# Nanobody variants against an HxlR family transcriptional regulator

Target, a bacterial HxlR family transcriptional regulator: MASPPPCPPSCPVATAARIVEGKWTTLIVRELLGGCKRFSELQRSLPGISAKVLTERLKLLEEYHLLSKRTYACIPPKTEYSLTALGMDLQQVIQAMASFGTAMQQAAAGQRDQA

Starting nanobody (VHH): EVQLVESGGGLVQPGGSLRLSCAASGFTFDMVQMSWVRQAPGKGLEWVATINKDGDRTDYVDSVKGRFTISRDNAKKSLYLQMNSLRAEDTAVYYCARGFIVRDNPRYRGQGTLVTVSS

Backbone model:
Amino acid sequence: MASPPPCPPSCPVATAARIVEGKWTTLIVRELLGGCKRFSELQRSLPGISAKVLTERLKLLEEYHLLSKRTYACIPPKTEYSLTALGMDLQQVIQAMASFGTAMQQAAAGQRDQA
Amino acid sequence: EVQLVESGGGLVQPGGSLRLSCAASGFTFDMVQMSWVRQAPGKGLEWVATINKDGDRTDYVDSVKGRFTISRDNAKKSLYLQMNSLRAEDTAVYYCARGFIVRDNPRYRGQGTLVTVSS
């Protein structure tokens, strides 16, 4: 079996991998595809994520310009998170992950049926 | 590939109305937040309105609240902006976009449709 060629220093796959690595980043993006969410809405939709981890991941996504946060000047202040147009390009990645995940789930179910 | 095609712009008198449309293709439209942005002559992009994937949560820049209504038809993969009580300061090229445009890049918007509000 031949090994894939090494990624060059500017490899697009390596660039994308830095964004999608870790458990939560793609799941956060998936939750934001449909619209703005407050921090607490995101946390509720991602069972098991700590506030610390969610904060760190949102900051990372903002640093990569994949989301923006808007703070409304009201009392109390209201902050919402939203994908940028660049962040929306991850929709195709999320769709591919979902398709592959579905195929894996179907293969596991087929194995159990054969047993 | 993602394509966004705006239409419905034109010349209108102050106080008039226009309805903008955006035809979308190349992505799963009914899963995506959409926005309208505009660019007045000699100025940068300004966010105008946003609508979530289901159409039940909307938000607007303060200067258009009560005059503009964003809507979508997911079956037709179309986004709309109803603009009423138009003013001279609404003169701009209007673009639809997925999500928010933080920095202008033609990759993330269509060609736009020109709205001119003038006597």

The site on the target combines helical residues (Leu33, Gly34 and a face running from Ala85 to Ala98), strand residues (Arg70, Tyr72, Glu80, Ser82) and loop residues (Gly35, Cys36, Thr84). In the starting complex, the nanobody's CDR1 and CDR2 hydrogen-bond to the target backbone at Leu33 and Gly34. CDR2 also forms salt bridges with target Arg70 and Glu80, while CDR3 reaches from the strands across to target Asp89.

All structures are computed, and changes in binding are judged by prediction rather than measured at the bench. Mutations are always in the binder, and numbering is sequential along each chain, following no antibody scheme.

## Step 1: Asp59Ser/Val102Leu

Asp59Ser/Val102Leu comes out far behind the starting design in the prediction. Asp59 in CDR2 forms a salt bridge with target Arg70, which a neutral serine cannot replace, and Val102 in CDR3 rests against target Thr84. The variant cannot be placed reliably, so its contacts are unknown and neither mutation can be singled out. The start remains the current lead.

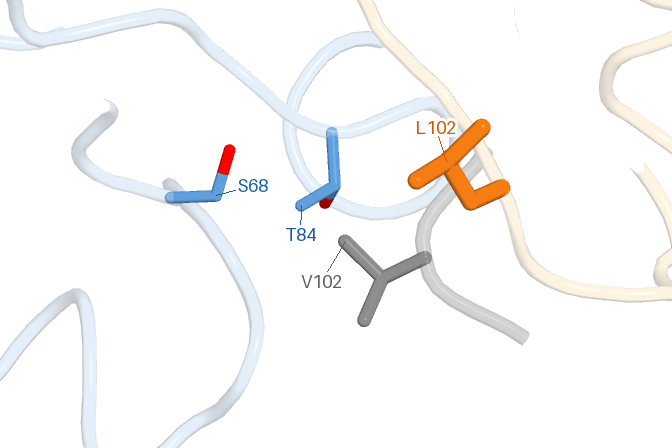
Val102Leu overlaid on the starting pose near target Ser68 and Thr84, with the old side chain gray, the new one orange and target residues blue. These views use one predicted model apiece and draw its polar contacts as dashes; some don't hold up in repeat predictions, and the text doesn't count them.

## Step 2: Thr28Tyr/Phe100Asp

Thr28Tyr/Phe100Asp is predicted to be strongly deleterious and is dropped. Binder Thr28 hydrogen-bonds to target Gln91 and Gln95. Binder Phe100 lies against target Arg70 and Ser82 and makes backbone hydrogen bonds with Leu83 and Ala85. No dependable binding mode emerges for the variant. Partly burying a charged aspartate may be costly, or tyrosine may be too large for the threonine's place.

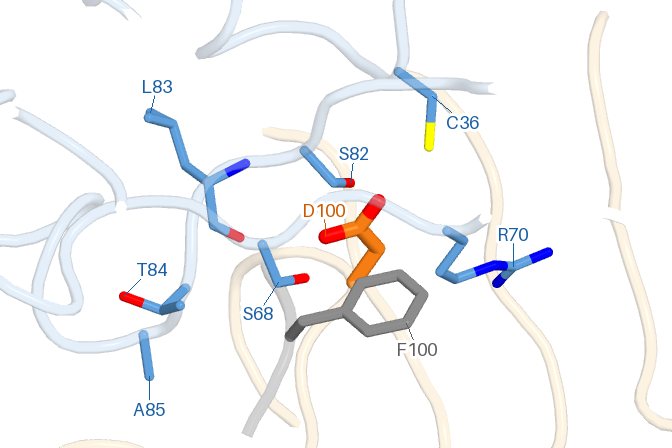
Phe100Asp overlaid on the starting pose, with target Arg70 and Ser82 through Ala85.

## Step 3: Val32Leu/Gln33Val

The CDR1 pair Val32Leu/Gln33Val is expected to reduce affinity sharply. In the current lead, which stands, Val32 contacts target Met88, while Gln33 bonds backbone to backbone with target Leu33, touches Gly35 and hydrogen-bonds to Ser82. The variant's placement is uncertain, but a longer or newly branched side chain could crowd a loop that runs so close to the target.

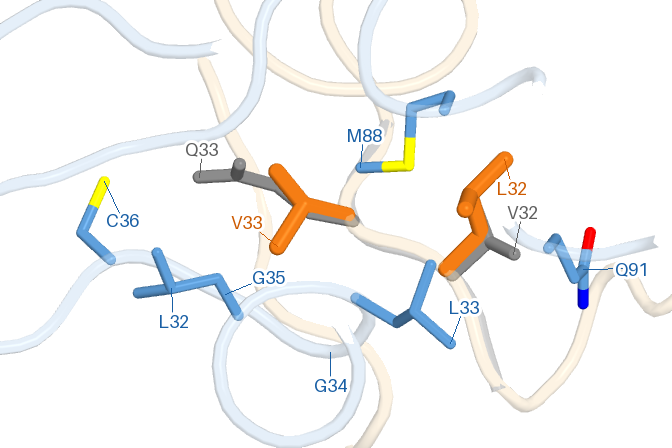
Val32Leu/Gln33Val overlaid on the starting pose beside target Leu33, Gly35 and Met88.

## Step 4: Met31Trp/Phe100Val

Met31Trp/Phe100Val comes out ahead in the prediction and becomes the current lead. Trp31 keeps the methionine's backbone hydrogen bond with target Gly34 and adds packing against target Ile94 and Gln95. Nearby, binder Phe27 and Val32 gain contact with target Gln91.

Val100 gives up the phenylalanine's contacts and touches target Cys36 instead, and binder Val102 and Tyr108 leave target Thr84 and Leu86, respectively. The broad indole ring covering the helix is a plausible source of the gain, though the mutations are not tested separately.

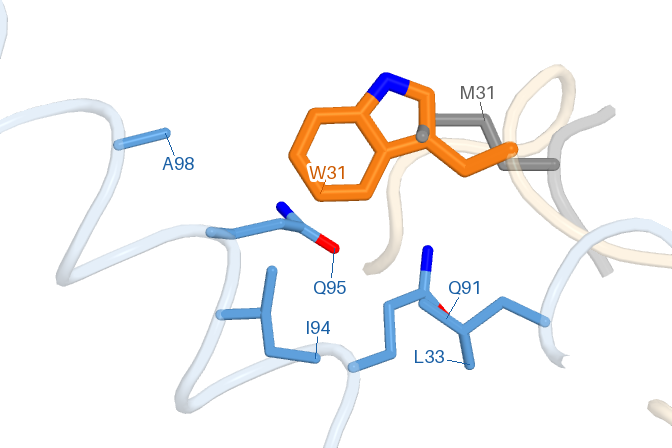
Met31Trp with target Leu33, Gln91, Ile94, Gln95 and Ala98.

## Step 5: Gly99Ser/Ile101Val

In CDR3, Gly99Ser/Ile101Val is predicted to destabilize the complex and is not kept. Whereas Gly99 only grazes target Met88, Ser99 hydrogen-bonds to the target's Leu83 backbone and contacts Ala85. However, shortening Ile101 removes its packing against target Thr84, and hydrogen bonds from binder Arg98 to target Met88 and from binder Thr28 to target Gln95 disappear. These losses seem to outweigh the new bond.

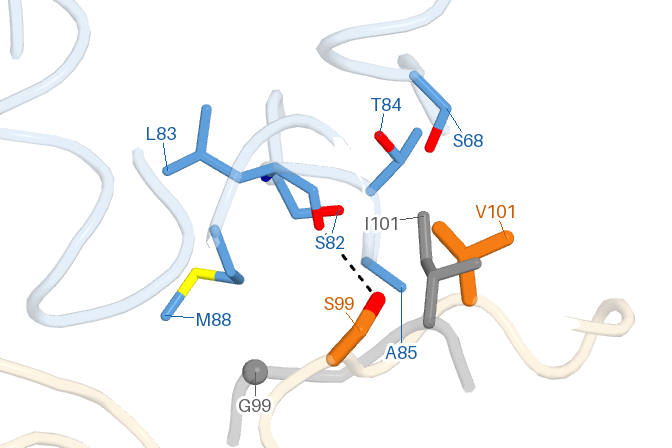
Gly99Ser/Ile101Val with target Leu83, Thr84, Ala85 and Met88.

## Step 6: Gln33Ala/Tyr108Ile

Gln33Ala/Tyr108Ile is expected to enhance affinity, and both mutations are carried forward. Ala33 retains the backbone bond with target Leu33 but sheds the glutamine's packing on target Gly34 and Gly35. Tyr108 touches target Ala85, whereas Ile108 has no lasting contact.

Binder Val100 now settles against target Gly35 and Ser82, and binder Asp104 takes over from Ile101 at target Thr84. A small residue at position 33 may leave room for CDR3, although Ile108 could contribute indirectly.

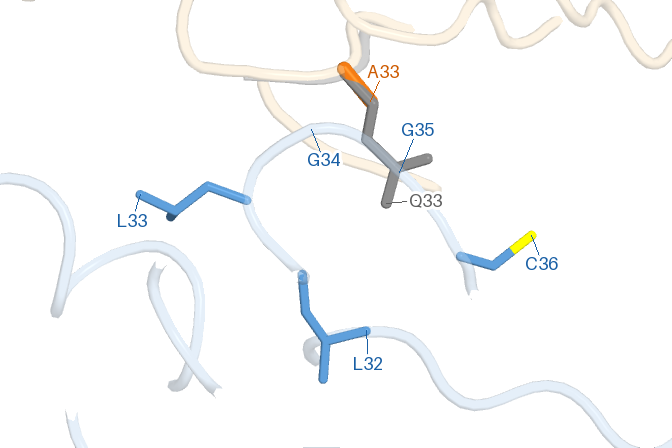
Gln33Ala alongside target Leu32 through Cys36.

## Step 7: Asp104Thr/Arg107Pro

The prediction puts Asp104Thr/Arg107Pro behind the current lead. Asp104 contacts target Thr84 and hydrogen-bonds to the Ala85 backbone, and Thr104 does neither. Arg107 forms a salt bridge with target Asp89, while Pro107 merely brushes target Ala85. Losing the charge pair is a likely cost, and proline may also constrain the loop.

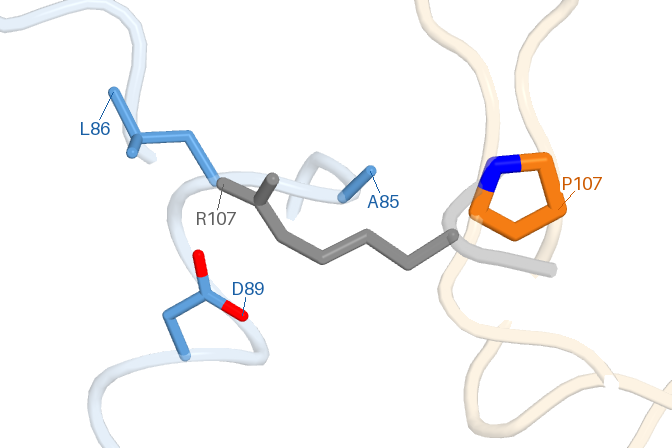
Arg107Pro with target Ala85, Leu86 and Asp89.

## Step 8: Lys53Thr/Asp104Met

Lys53Thr/Asp104Met is predicted to destabilize the complex greatly and is set aside. Thr53 preserves both the lysine's backbone bond and its packing with target Gly34. Met104 still touches target Thr84 but lacks the aspartate's hydrogen bond to target Ala85. That modest change in contacts does not explain so large a drop.

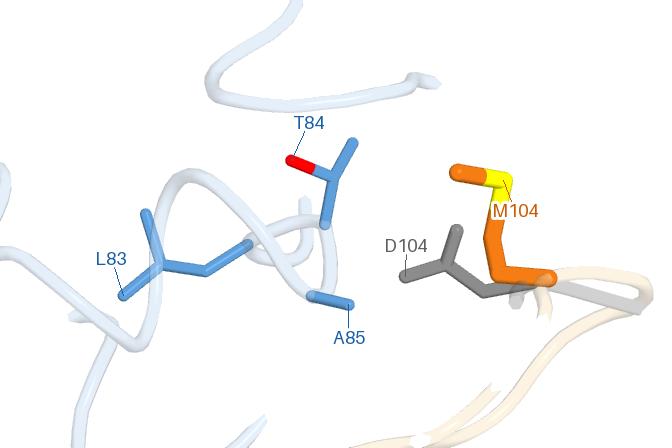
Asp104Met beside target Leu83, Thr84 and Ala85.

## Step 9: Ala33Ile/Lys53Val

Ala33Ile/Lys53Val comes out far behind the current lead in the prediction. Both positions keep their backbone bonds, and Ile33 adds contact with target Gly34 and Gly35. Meanwhile, binder Val32, Val100 and Asp104 lose their packing against target Leu33, Gly35 and Thr84, respectively. The β-branched isoleucine may displace its neighbors, though replacing Lys53 is also common to this step and step 8.

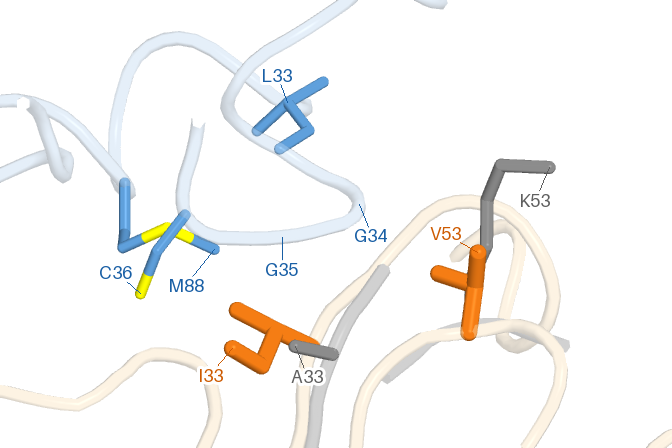
Ala33Ile/Lys53Val with target Leu33 through Cys36 and Met88.

## Step 10: Phe27His/Thr28Glu

Phe27His/Thr28Glu is predicted to be about neutral, so the current lead stays. His27 loses the phenylalanine's contact with target Gln91 and only skims Gln95. Glu28 keeps the backbone bond to target Gln91 and trades the one to Gln95 for packing. This edge of CDR1 appears fairly tolerant, perhaps because a main-chain bond can survive a change of side chain.

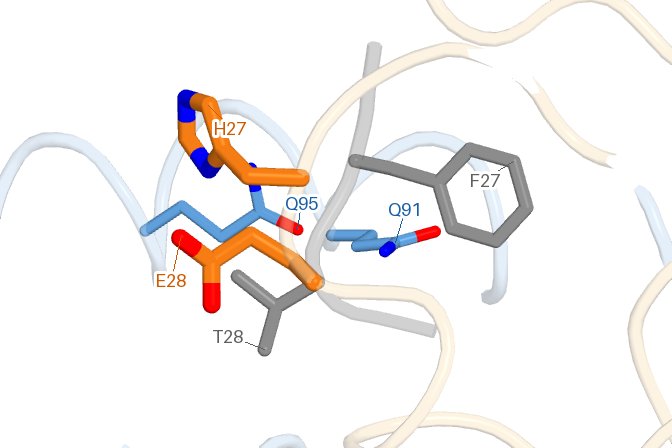
Phe27His/Thr28Glu with target Gln91 and Gln95.

## Step 11: Val102Ile/Arg107Asp

Reduced affinity is expected for Val102Ile/Arg107Asp, which is not carried forward. Ile102 packs against target Arg70, which valine hardly reaches. Asp107, however, replaces the salt bridge to target Asp89 with two neighboring negative charges, and binder Thr28 loses its backbone bond to target Gln95. Together with step 7, this suggests that position 107 benefits from a positive charge.

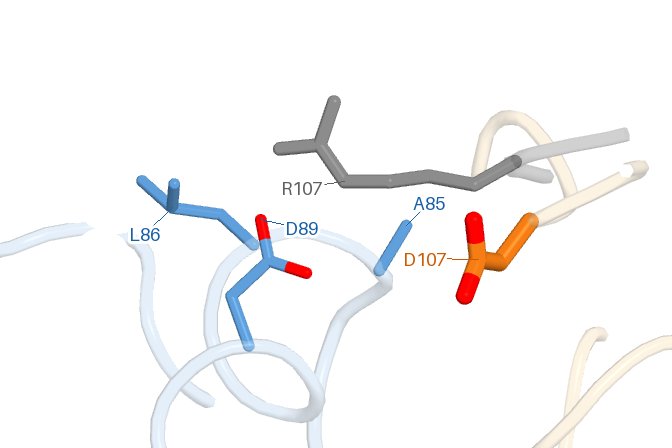
Arg107Asp near target Ala85, Leu86 and Asp89.

## Step 12: Trp31Ile/Arg57Thr

Trp31Ile/Arg57Thr is predicted to be deleterious, leaving the current lead in place. Ile31 holds the backbone bond with target Gly34 but falls short of Ile94 and Gln95, which tryptophan covers. In CDR2, Thr57 loses the arginine's salt bridge with target Glu80 and finds no steady partner. Either loss could account for the result.

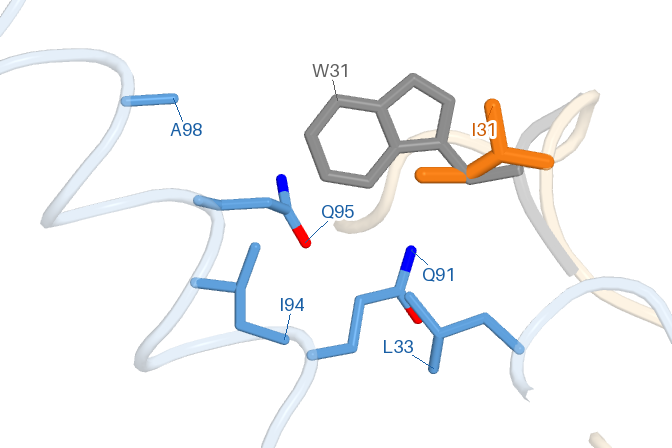
Trp31Ile with target Leu33, Gln91, Ile94, Gln95 and Ala98.

## Step 13: Val100Ala/Asp104Ser

Val100Ala/Asp104Ser comes out roughly level in the prediction and is not adopted. Ala100 makes only glancing contact where valine packs against target Gly35 and Ser82. Ser104 stays on target Thr84 without the hydrogen bond to Ala85. Binder Arg103 may compensate by bonding to the target's Lys69 backbone and lying against Arg70. The missing Ala85 bond alone therefore seems unlikely to explain steps 7 and 8.

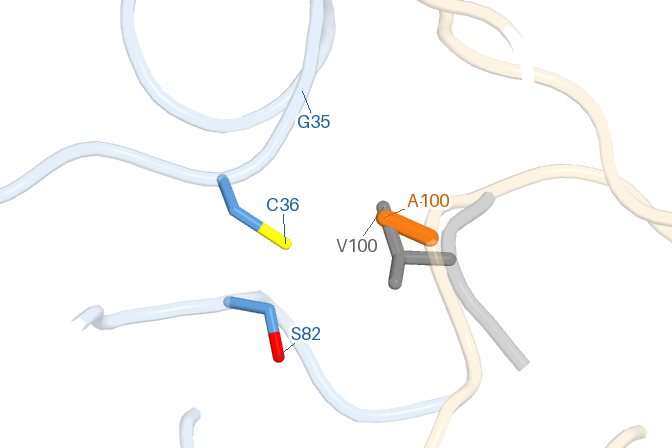
Val100Ala with target Gly35, Cys36 and Ser82.

## Step 14: Phe27Leu/Arg103Glu

Phe27Leu/Arg103Glu is predicted to stabilize the complex and becomes the current lead. Leu27 scarcely reaches target Gln91, where phenylalanine packs, and neither Arg103 nor Glu103 has a steady target contact, so direct contacts do not explain the gain.

The effect may come from a small rearrangement of CDR3. Binder Ile101 now meets target Ala85 and binder Arg107 lies along target Ala85 and Leu86, while binder Asp104 leaves target Thr84.

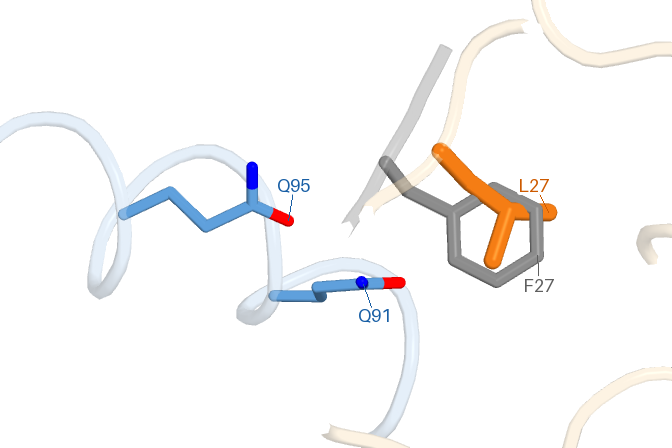
Phe27Leu beside target Gln91 and Gln95.

## Step 15: Val32Ser/Ala33Val

A large reduction in affinity is expected for Val32Ser/Ala33Val, and the pair is dropped. In the current lead, Val32 sits against target Met88 and Gln91, and Ala33 bonds to the target's Leu33 backbone. The variant has no trustworthy placement. Serine would offer less nonpolar surface, and valine puts a β-branch at position 33, as in steps 3 and 9.

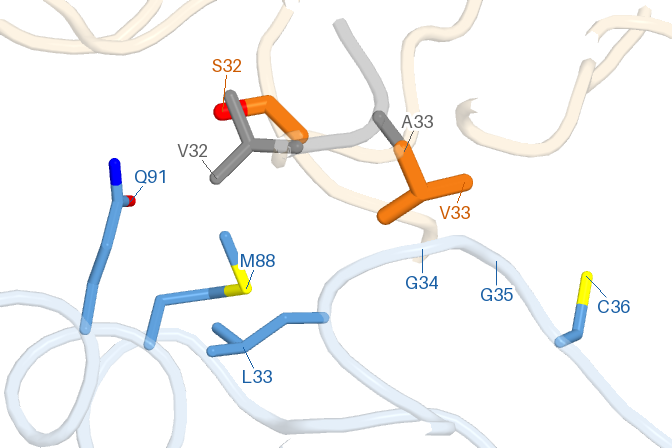
Val32Ser/Ala33Val overlaid on the current lead's pose, with target Leu33 through Cys36, Met88 and Gln91.

## Step 16: Thr28Asn/Trp31Ile

Thr28Asn/Trp31Ile is predicted to be strongly deleterious and is not kept. The nanobody shifts on the target, and Asn28 lacks the threonine's hydrogen bonds to target Gln91 and Gln95. Ile31 loses both the packing on target Ile94 and Gln95 and the backbone bond with Gly34, while CDR3 loses contacts with target Ala85. Since Ile31 keeps its backbone bond in step 12, changing both CDR1 positions together may be what lets the loop slip.

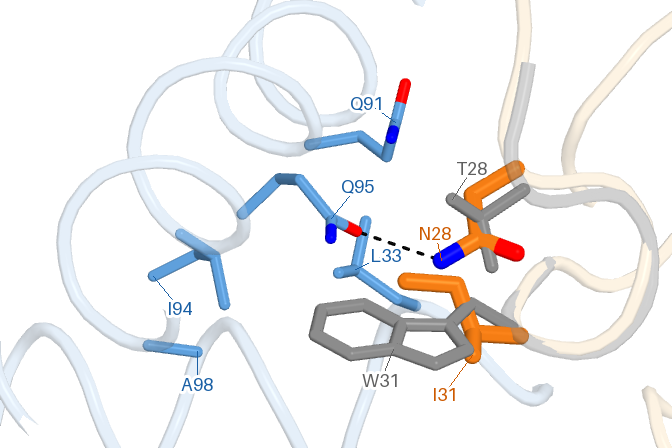
Thr28Asn/Trp31Ile with target Leu33, Gln91, Ile94 and Gln95.

## The top-ranked design

The best of the series is the step 14 variant, which comes out far ahead of the start in the prediction. It carries Phe27Leu/Met31Trp/Gln33Ala/Phe100Val/Arg103Glu/Tyr108Ile.

Final sequence: EVQLVESGGGLVQPGGSLRLSCAASGLTFDWVAMSWVRQAPGKGLEWVATINKDGDRTDYVDSVKGRFTISRDNAKKSLYLQMNSLRAEDTAVYYCARGVIVEDNPRIRGQGTLVTVSS

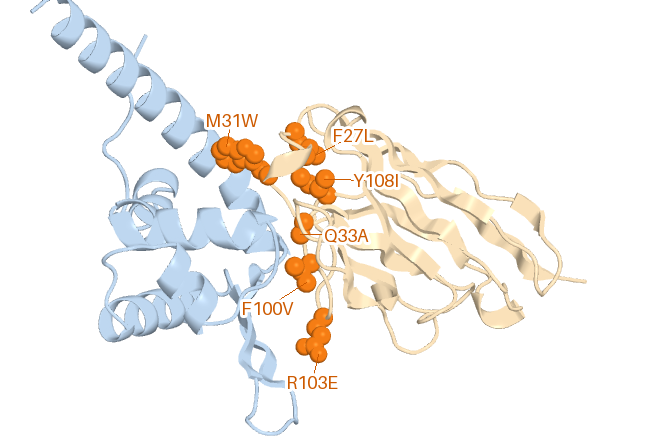
The final complex, with the target pale blue, the binder pale orange and side chains that differ from the start as orange spheres.

## What this target wants from a binder

The predictions favor a binder whose backbone at positions 31, 33 and 53 hydrogen-bonds to target Leu33 and Gly34. Side-chain preferences are inferences, because every mutation is tested in a pair.

In CDR1, they favor a large aromatic at 31 over target Ile94 and Gln95, a compact nonpolar valine at 32 against target Met88, and a small alanine at 33. Binder Thr28 adds hydrogen bonds to target Gln91 and Gln95.

In the other loops, they favor basic residues: Arg57 opposite target Glu80, Arg107 and the unvaried Arg98 opposite target Asp89, and Lys53, for reasons the contacts leave unclear. A small nonpolar residue suffices at binder position 100.

The changes to avoid, by prediction, are β-branching at binder positions 33 or 53, isoleucine at 31, leucine or serine at 32, aspartate at 100, and loss of the positive charge at 107. An added contact appears to help little when it comes at the expense of neighboring ones.